A binder for this site, on a DUF4843 domain-containing protein from Odoribacteraceae, faces two kinds of chemistry at once. A cluster of acidic side chains, costly to strip of water, lies beside a stretch of aliphatic and aromatic ones that favor burial. Our 77-residue minibinder lays its second and third helices across both.

Target sequence: MIEYGEGGEINFMSDYYLGQNSKPSWRDDVEKLHYEVNFGINPLGDSLLMDTLLIGVKISGIYADYPRKIVFTTKVPEQNALEVIYPDEYYVPADTGIAQFRILLKRPEIRNVEYTADLTFDYEKSDFKAGTAERQVFKLKVQNTVNMELWGTYKEEWDDYYSIFFGPYSETKARYLITKYGCTKLNEWAATDTFITQWITNVFYKDLEAYKANPANKPLIDENTGEWISIPKY

Starting binder: SAMRAEIAALEQRVNDGIDQMTDNSDRANRQKSHLRHAAKLVADQSKDPDLSDETLQSMINFGRALVDFVEAILAAQ

Predicted starting complex, target first:
């Protein structure tokens, strides 16, 4: 006979997340019990191996005067299963009803594919029972995707305008530019005085040439041509 | 300077070429707006008195590339 966790009821909270999309609001919204991250549209590029999610919980009922254990579980699909890492042992401190915990989301190896997981509680190994039914699952979606739409442009805009600055579009070129210049929103970056200054002094061309000249750097091959990416010189 | 005068003339050539374009679709109008904006920004930036001749030459080279791009559009219509 298995005794379930004693004490309070546990719920996921949406507004306890302090990550890159953190909002300073107390507002706790069931429809926001999800987290998404795209390693492709990210200024750290390939150097970002893990994303840190600070997941929040709220305990209802009588508080304990001792630390209470939480054990998370992960439910994943048969395909495109997200690898979730629980680096810590998780305890709600004594005399508290709100806690925040670090969970690591691994960068997907396969690009342009969505990976998912449902974060849940292991009630048998935790010192809590289920609270509100709608708050027992926190949904995770992770990808490593770069395309024109996510970057904030489209094919005709690139062909008619951006190709003057950068030459033909390729995902490899887009990933290089995003990582090198931190331009996660192309049209916003291109509207800055910094963009114009960099372009008129051939910084984009010179930076790519310096990248090519360093043997420690991975080749940047245009996936459409099989050749090195290029940036026009002016 | 002569280089700044050339940059201003290149902006004018871009705008004159855009005025000759007959396609008034939404796509074409967005392209015209982008090309005018690029030419104007280069011309405005060229007014900085501290720019090197190397930078001014790069601005000229870009202005010529904009003109070539506009002229290719005109040749195709």
């Amino acid at each position: 006979m298995i005794e379930y966790g004693e004490g309070g009821e546990i719920n996921f909270m949406s507004d306890y997340y302090l990550g890159q999309n953190s909002k300073p609001s107390w507002r706790d919204d069931v429809e926001k019990l999800h987290y998404e991250v795209n390693f492709g549209i990210n200024p750290l590029g390939d150097s970002l191996l893990m994303d840190t999610l600070l997941i929040g919980v709220k305990i209802s009922g009588i508080y304990a005067d001792y630390p209470r254990k939480i054990v998370f579980t992960t439910k994943v699909p048969e395909q495109n299963a997200l690898e979730v890492i629980y680096p810590d042992e998780y305890y709600v401190p004594a005399d508290t009803g709100i806690a925040q915990f670090r969970i690591l989301l691994k960068r997907p190896e396969i690009r342009n594919v969505e990976y998912t997981a449902d974060l849940t509680f292991d009630y048998e190994k935790s010192d809590f029972k289920a609270g509100t039914a709608e708050r027992q699952v926190f949904k995770l979606k992770v990808q490593n995707t770069v395309n024109m739409e996510l970057w904030g442009t489209y094919k005709e805009e690139w062909d008619d305008y951006y190709s003057i600055f950068f030459g033909p579009y390729s995902e490899t070129k887009a990933r290089y530019l995003i990582t090198k210049y931190g331009c996660t929103k192309l049209n916003e970056w291109a509207a800055t005085d910094t963009f114009i200054t960099q372009w008129i002094t051939n910084v984009f061309y010179k930076d790519l040439e310096a990248y090519k000249a360093n043997p420690a750097n991975k080749p940047l091959i245009d996936e459409n041509t099989g050749e090195w990416i290029s940036i026009p010189k002016y | 300077s002569a280089m700044r005068a050339e940059i201003a003339a290149l902006e004018q050539r871009v705008n004159d070429g855009i005025d000759q374009m007959t396609d008034n679709s939404d796509r074409a109008n967005r392209q015209k707006s982008h090309l005018r904006h690029a030419a104007k920004l280069v011309a405005d930036q060229s007014k900085d008195p501290d720019l090197s001749d190397e930078t001014l030459q790069s601005m000229i080279n870009f202005g010529r590339a904009l003109v070539d791009f506009v002229e290719a559009i005109l040749a195709a219509q």

Every complex here is a computer model, and every binding outcome is a prediction drawn from such models, with nothing measured. Each mutant is made from, and compared with, the best design so far, called the template. Replacements are always in the binder.

## Mutant 1: positions 31 and 65

We begin with Gln31 to Met and Ala65 to Ser: predicted binding worsens greatly. In the template, Gln31 hydrogen-bonds to the backbone of target Asp160, and Ala65 rests against target Tyr234. Met cannot donate that bond, and Ser makes a nonpolar contact polar. The mutant cannot be placed reliably, and either change could be responsible.

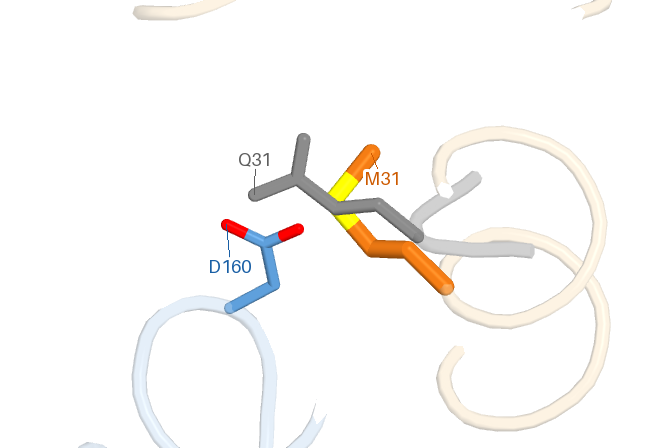
Gln31 to Met near target Asp160, with the old side chain gray, the new one orange and target residues blue. Each close-up shows one of several predicted models, with close polar atoms joined by dashes; some don't hold up in repeat predictions, and the text doesn't count them.

## Mutant 2: position 58

With Ser58 to Gln installed, the design is predicted to be an inferior binder. Ser58 hydrogen-bonds to target Asn202 and the backbone of target Tyr234. The longer Gln may overshoot these partners, though its modeled placement is too uncertain to tell.

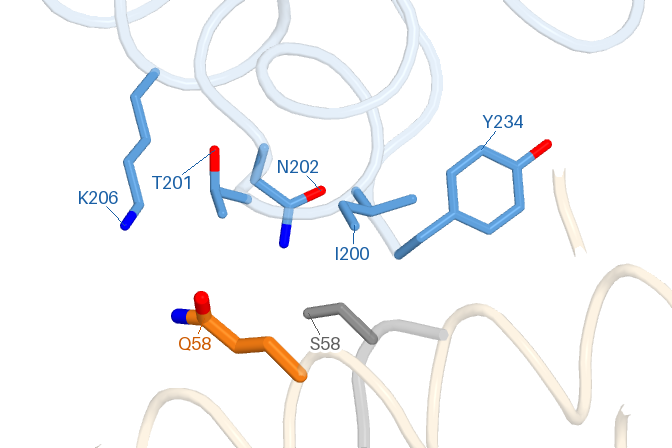
Ser58 to Gln among target Ile200, Thr201, Asn202 and Tyr234.

## Mutant 3: position 69

The binder is altered by Phe69 to Gln, and its predicted grip stays about as it was. Phe69 lies against target Asp160 and Ile164, while Gln keeps only the Ile164 contact. The ring seems dispensable, but the template is unchanged.

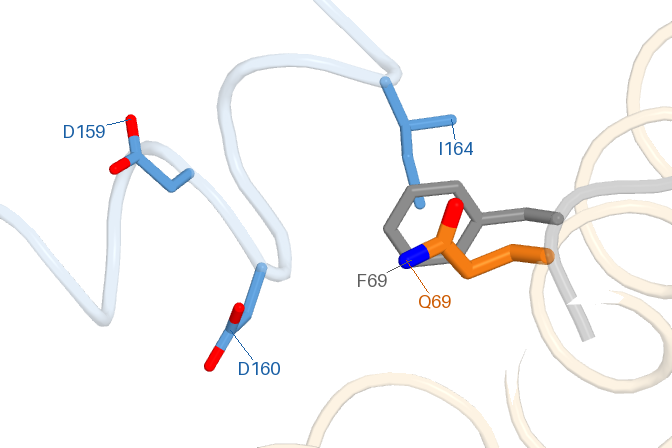
Phe69 to Gln beside target Asp159, Asp160 and Ile164.

## Mutant 4: positions 31 and 34

According to the prediction, Gln31 to Phe with His34 to Arg makes the binder much worse at holding the target. His34 hydrogen-bonds to target Glu157 and leans on target Tyr161. Arg suits acids in principle, but may fit this space poorly, while Phe gives up Gln31's backbone bond. No dependable complex emerges, and the two effects cannot be separated.

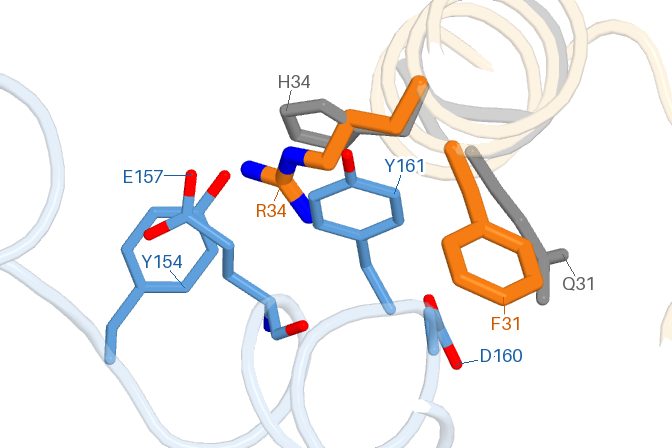
Gln31 to Phe and His34 to Arg, laid onto the template's pose, near target Glu157, Asp160 and Tyr161.

## Mutant 5: positions 27, 45, 65 and 66

Next come Arg27 to Lys, Gln45 to Val, Ala65 to Met and Leu66 to Trp: predicted binding falls sharply. Arg27 forms a salt bridge with target Asp160, and the other three touch target Ile196, Tyr234 and Ile164, respectively. Lys preserves the charge, but Met and Trp add bulk that may crowd helix 3. Without a trustworthy pose, the cause remains open.

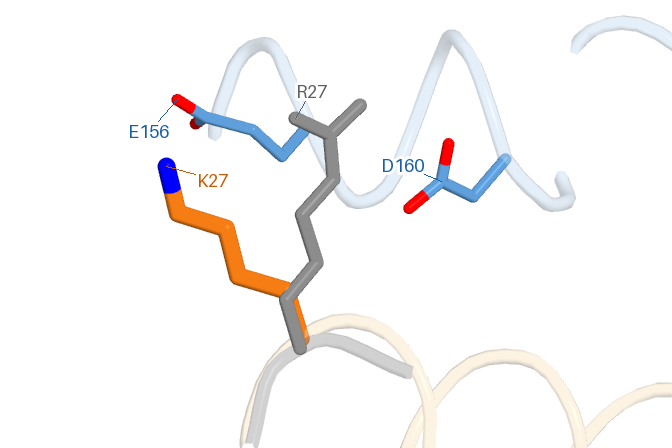
Arg27 to Lys, laid onto the template's pose, near target Glu156 and Asp160.

## Mutant 6: positions 34 and 35

With His34 to Leu and Leu35 to Ala installed, we expect a far inferior binder. Leu cannot reproduce the hydrogen bond from His34 to target Glu157, and Ala shortens a side chain that grazes target Tyr161 and Ile164. Either loss might explain why the model finds no convincing placement.

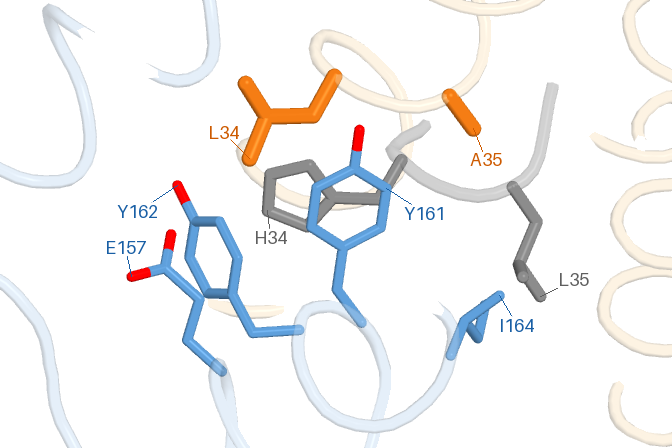
His34 to Leu and Leu35 to Ala near target Glu157, Tyr161 and Ile164.

## Mutant 7: position 35

The replacement Leu35 to Met loosens the predicted grip and leaves the pose uncertain. Leu35 only brushes the target and Met is similarly nonpolar, so the contacts do not explain this result.

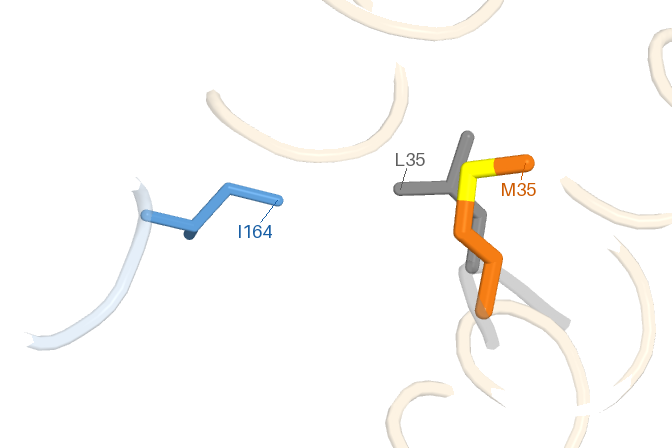
Leu35 to Met near target Ile164.

## Mutant 8: positions 37 and 58

By the prediction, His37 to Tyr with Ser58 to Ile makes the binder better at holding the target. Ile58 trades serine's hydrogen bonds for close packing against target Ile200, Thr201, Asn202 and Tyr234. Tyr37 lightly touches target Tyr161, as His did, and now target Ile196 too. Burial of Ile58 is a plausible source of the gain, but neither replacement is tested alone. This mutant becomes the template.

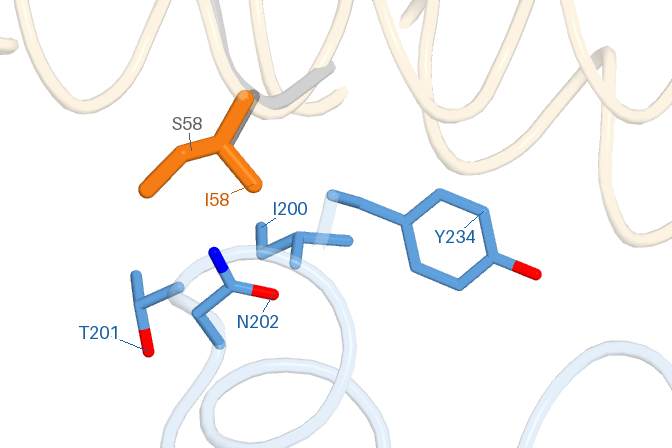
Ser58 to Ile among target Ile200, Thr201, Asn202 and Tyr234.

## Mutant 9: positions 34, 58, 61 and 62

Now take His34 to Phe, Ile58 to Phe, Asn61 to Arg and Phe62 to Tyr: predicted binding worsens severely. Ile58, Asn61 and Phe62 all meet target Tyr234, and Phe62 also nestles against target Ile164, Phe165 and Trp199. Enlarging all three may overfill this region, while position 34 loses its polarity. No reliable pose is available to distinguish these explanations.

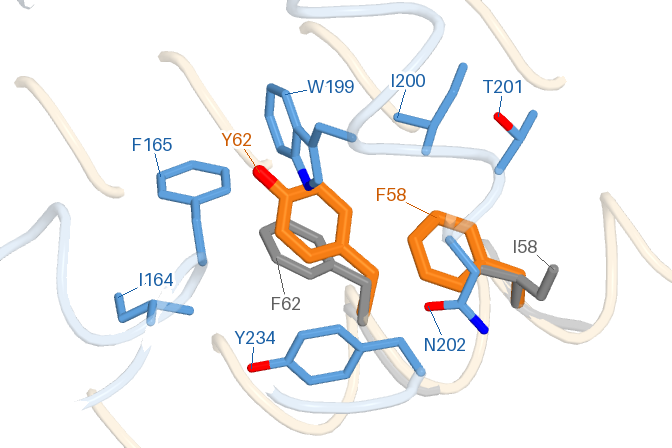
Ile58 to Phe and Phe62 to Tyr, laid onto the template's pose, near target Phe165, Trp199, Ile200 and Tyr234.

## Mutant 10: positions 27 and 62

With Arg27 to Asn and Phe62 to Arg installed, the computed result is a much poorer binder with no settled pose. Asn cannot keep the salt bridges that Arg27 makes in this template with target Glu156 and Asp160. Arg62 would bring a charge into Phe62's hydrophobic pocket. Both changes could be costly.

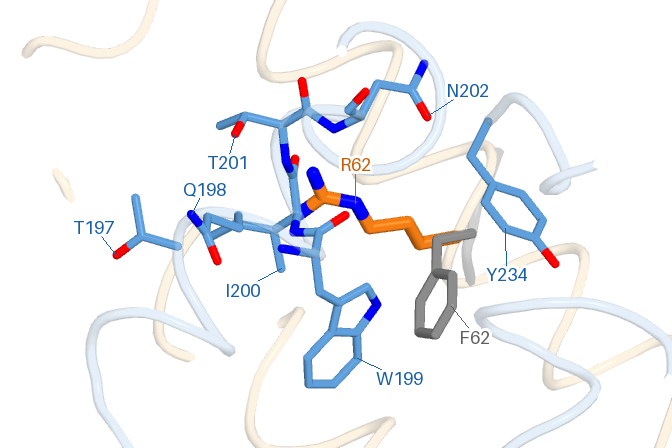
Phe62 to Arg, laid onto the template's pose, near target Trp199, Ile200 and Tyr234.

## Mutant 11: position 27

The binder is altered by Arg27 to Ile alone. Its predicted grip is greatly loosened, and its placement becomes doubtful. Ile offers target Glu156 and Asp160 neither a charge nor a hydrogen bond, which suggests that these carboxylates need a polar neighbor here.

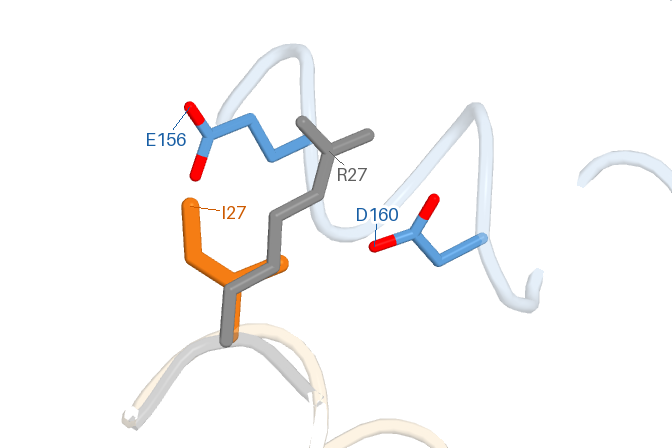
Arg27 to Ile, laid onto the template's pose, near target Glu156 and Asp160.

## Mutant 12: position 59

The model says that Met59 to Phe makes the binder worse at holding the target. Both side chains touch target Ile200, but neighboring binder Ile58 loses contact with target Thr201. The rigid ring may nudge this part of the helix away.

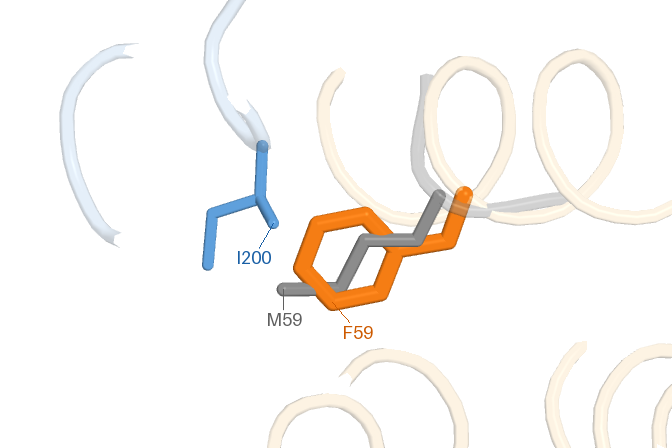
Met59 to Phe beside target Ile200.

## Mutant 13: positions 47 and 58

Consider Lys47 to Gly and Ile58 to Asp: predicted binding worsens. Asp58 hydrogen-bonds to target Asn202 but surrenders isoleucine's broad packing, and binder Arg27 loses its salt bridge to target Glu156. Position 47 makes no lasting target contact either way, although Gly may destabilize helix 2 and share the blame.

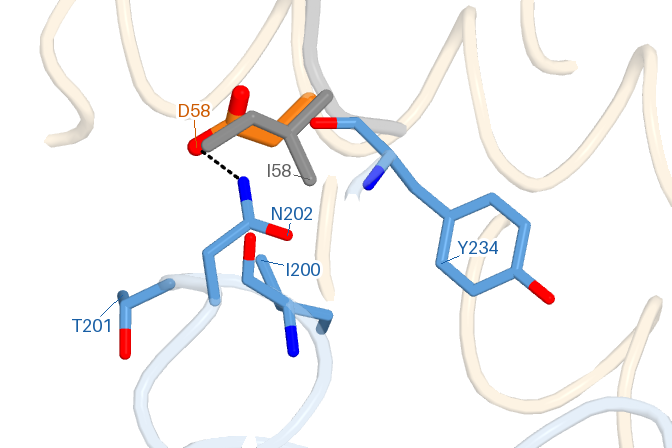
Ile58 to Asp among target Ile200, Thr201, Asn202 and Tyr234.

## Mutant 14: positions 34, 41, 45 and 66

With His34 to Phe, Leu41 to Phe, Gln45 to Asn and Leu66 to Phe installed, we expect a far weaker binder. In the template, His34 meets target Tyr161, Leu41 target Ile196 and Trp199, Gln45 target Ile200, and Leu66 target Ile164. The new phenyl rings may be too bulky, and Asn too short, but the model yields no credible complex to check.

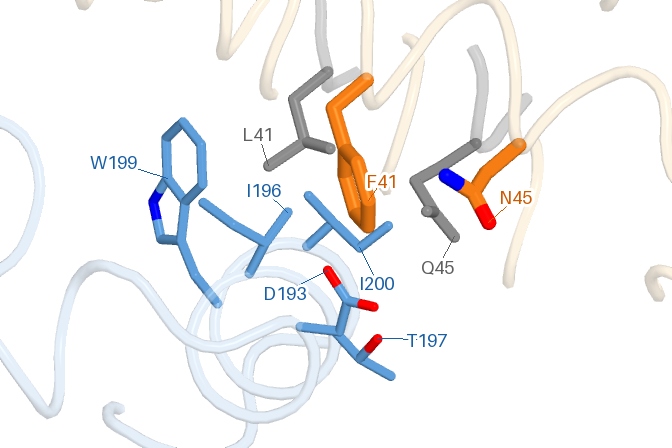
Leu41 to Phe and Gln45 to Asn near target Ile196, Trp199 and Ile200.

## Mutant 15: position 69

The replacement Phe69 to Arg tightens the predicted grip. Arg keeps the contact with target Ile164 and adds hydrogen bonds to target Ser163 and the backbone of target Asp159 and Asp160. Its long stem can pack while its guanidinium group donates to oxygens, a reach that probably explains why it helps where Gln does not. This is the new template.

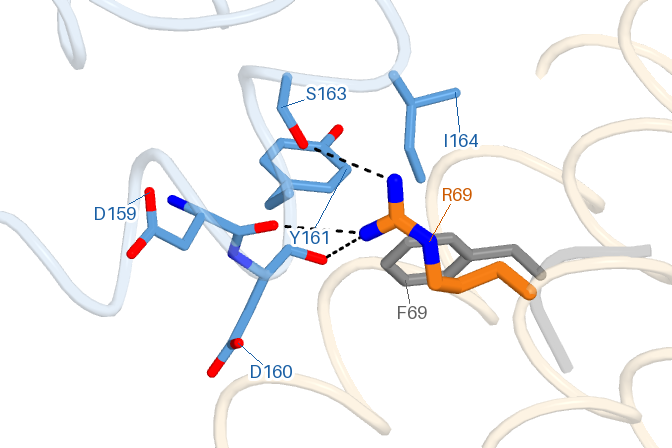
Phe69 to Arg beside target Asp159, Asp160, Ser163 and Ile164.

## Mutant 16: positions 27, 31, 59 and 73

According to the prediction, Arg27 to Ser, Gln31 to Phe, Met59 to Ile and Ile73 to Arg together make the binder better at holding the target. Ser27 gives up the salt bridge to target Asp160 but hydrogen-bonds to target Glu156. Phe31 lies against Asp160 without glutamine's backbone bond, and Ile59 keeps the contact with target Ile200. Position 73 still has no steady partner.

Binder His34 gains a hydrogen bond to Asp160, perhaps compensating, while binder Arg30 loses one to target Tyr154. No single replacement can take the credit, and all four enter the template. Phe31 also appears in mutant 4, so its value may depend on its neighbors.

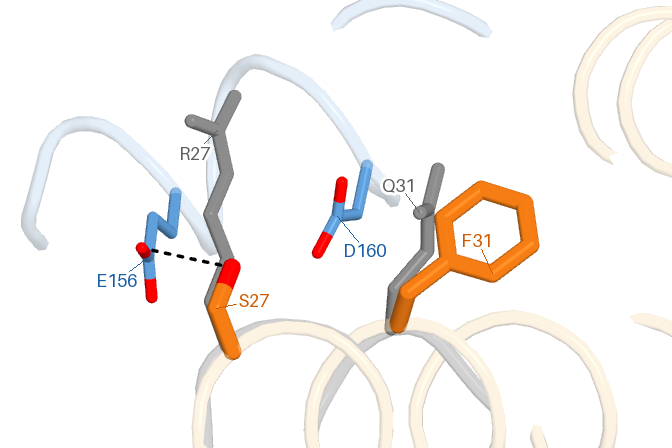
Arg27 to Ser and Gln31 to Phe near target Glu156 and Asp160, with the old binder laid onto the new pose.

## Mutant 17: positions 31, 42, 65 and 66

Here we have Phe31 to Ile, Val42 to Met, Ala65 to Arg and Leu66 to Arg: predicted binding drops steeply. The binder shifts, and Ile31 meets target Tyr154, Glu156 and Glu157 instead of Asp160. Met42 still touches target Trp199. Both arginines lie against target Ile164, and Arg65 hydrogen-bonds to target Tyr234.

Binder Ser27 and Arg30 lose their bonds to Glu156, His34 loses its bond to Asp160, and binder Asp23 comes close to the like-charged Glu156. The new contacts apparently cannot repay this disruption.

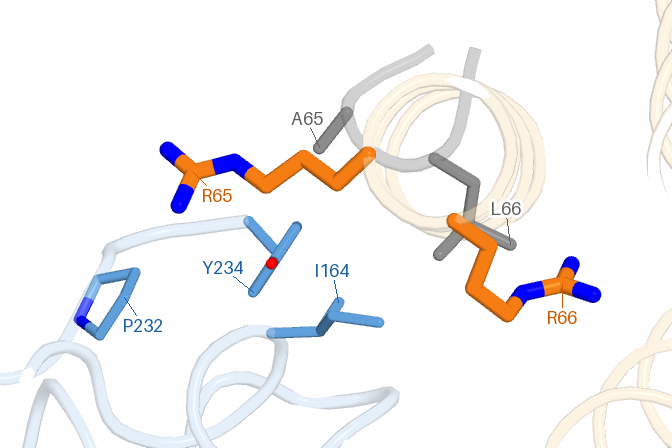
Ala65 to Arg and Leu66 to Arg near target Ile164 and Tyr234.

## Mutant 18: position 62

With Phe62 to Leu installed, the design is predicted to be an inferior binder. Leu keeps target Trp199 and Tyr234 and picks up Ile200, but no longer reaches Ile164 or Phe165. Binder Arg30 also loses its salt bridge to target Glu156, and His34 switches its hydrogen bond from target Asp160 to Glu157. Hydrophobicity alone seems insufficient without the ring's size and shape.

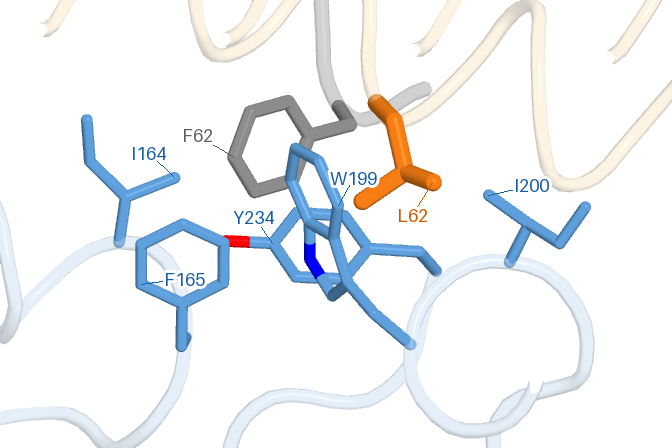
Phe62 to Leu among target Ile164, Phe165, Trp199, Ile200 and Tyr234.

## What the target wants

The best design is mutant 16, which also inherits Tyr37, Ile58 and Arg69. Its interface is modeled with confidence, and its predicted binding is far better than the starting binder's.

Final binder: SAMRAEIAALEQRVNDGIDQMTDNSDSANRFKSHLRYAAKLVADQSKDPDLSDETLQIIINFGRALVDRVEARLAAQ

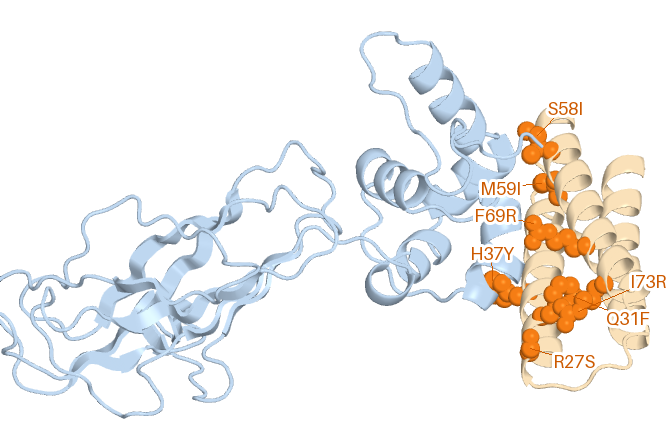
The final complex, with the target pale blue, the binder pale orange and side chains that differ from the start as orange spheres.

On the hydrophobic side, the predictions favor Phe at binder position 62, spanning target Ile164, Phe165, Trp199 and Tyr234. Around it they favor aliphatic side chains: Ile58, Ile or Met at 59, and the retained Leu35, Leu41, Val42, Ala65 and Leu66.

On the acidic side, they favor hydrogen-bond donors that reach their partners: Arg69 to target Ser163 and the nearby backbone, His34 to target Asp160, and Arg30 to target Glu156. Position 27 appears to need a donor too, either Arg or, alongside the other replacements of mutant 16, Ser.

The single replacements argue against Ile at 27, Met at 35, Gln at 58, Phe at 59 and Leu at 62. More tentatively, since the evidence comes from combinations, the predictions disfavor replacing His34, putting charge at 58 or 62, and adding bulk at 65 and 66.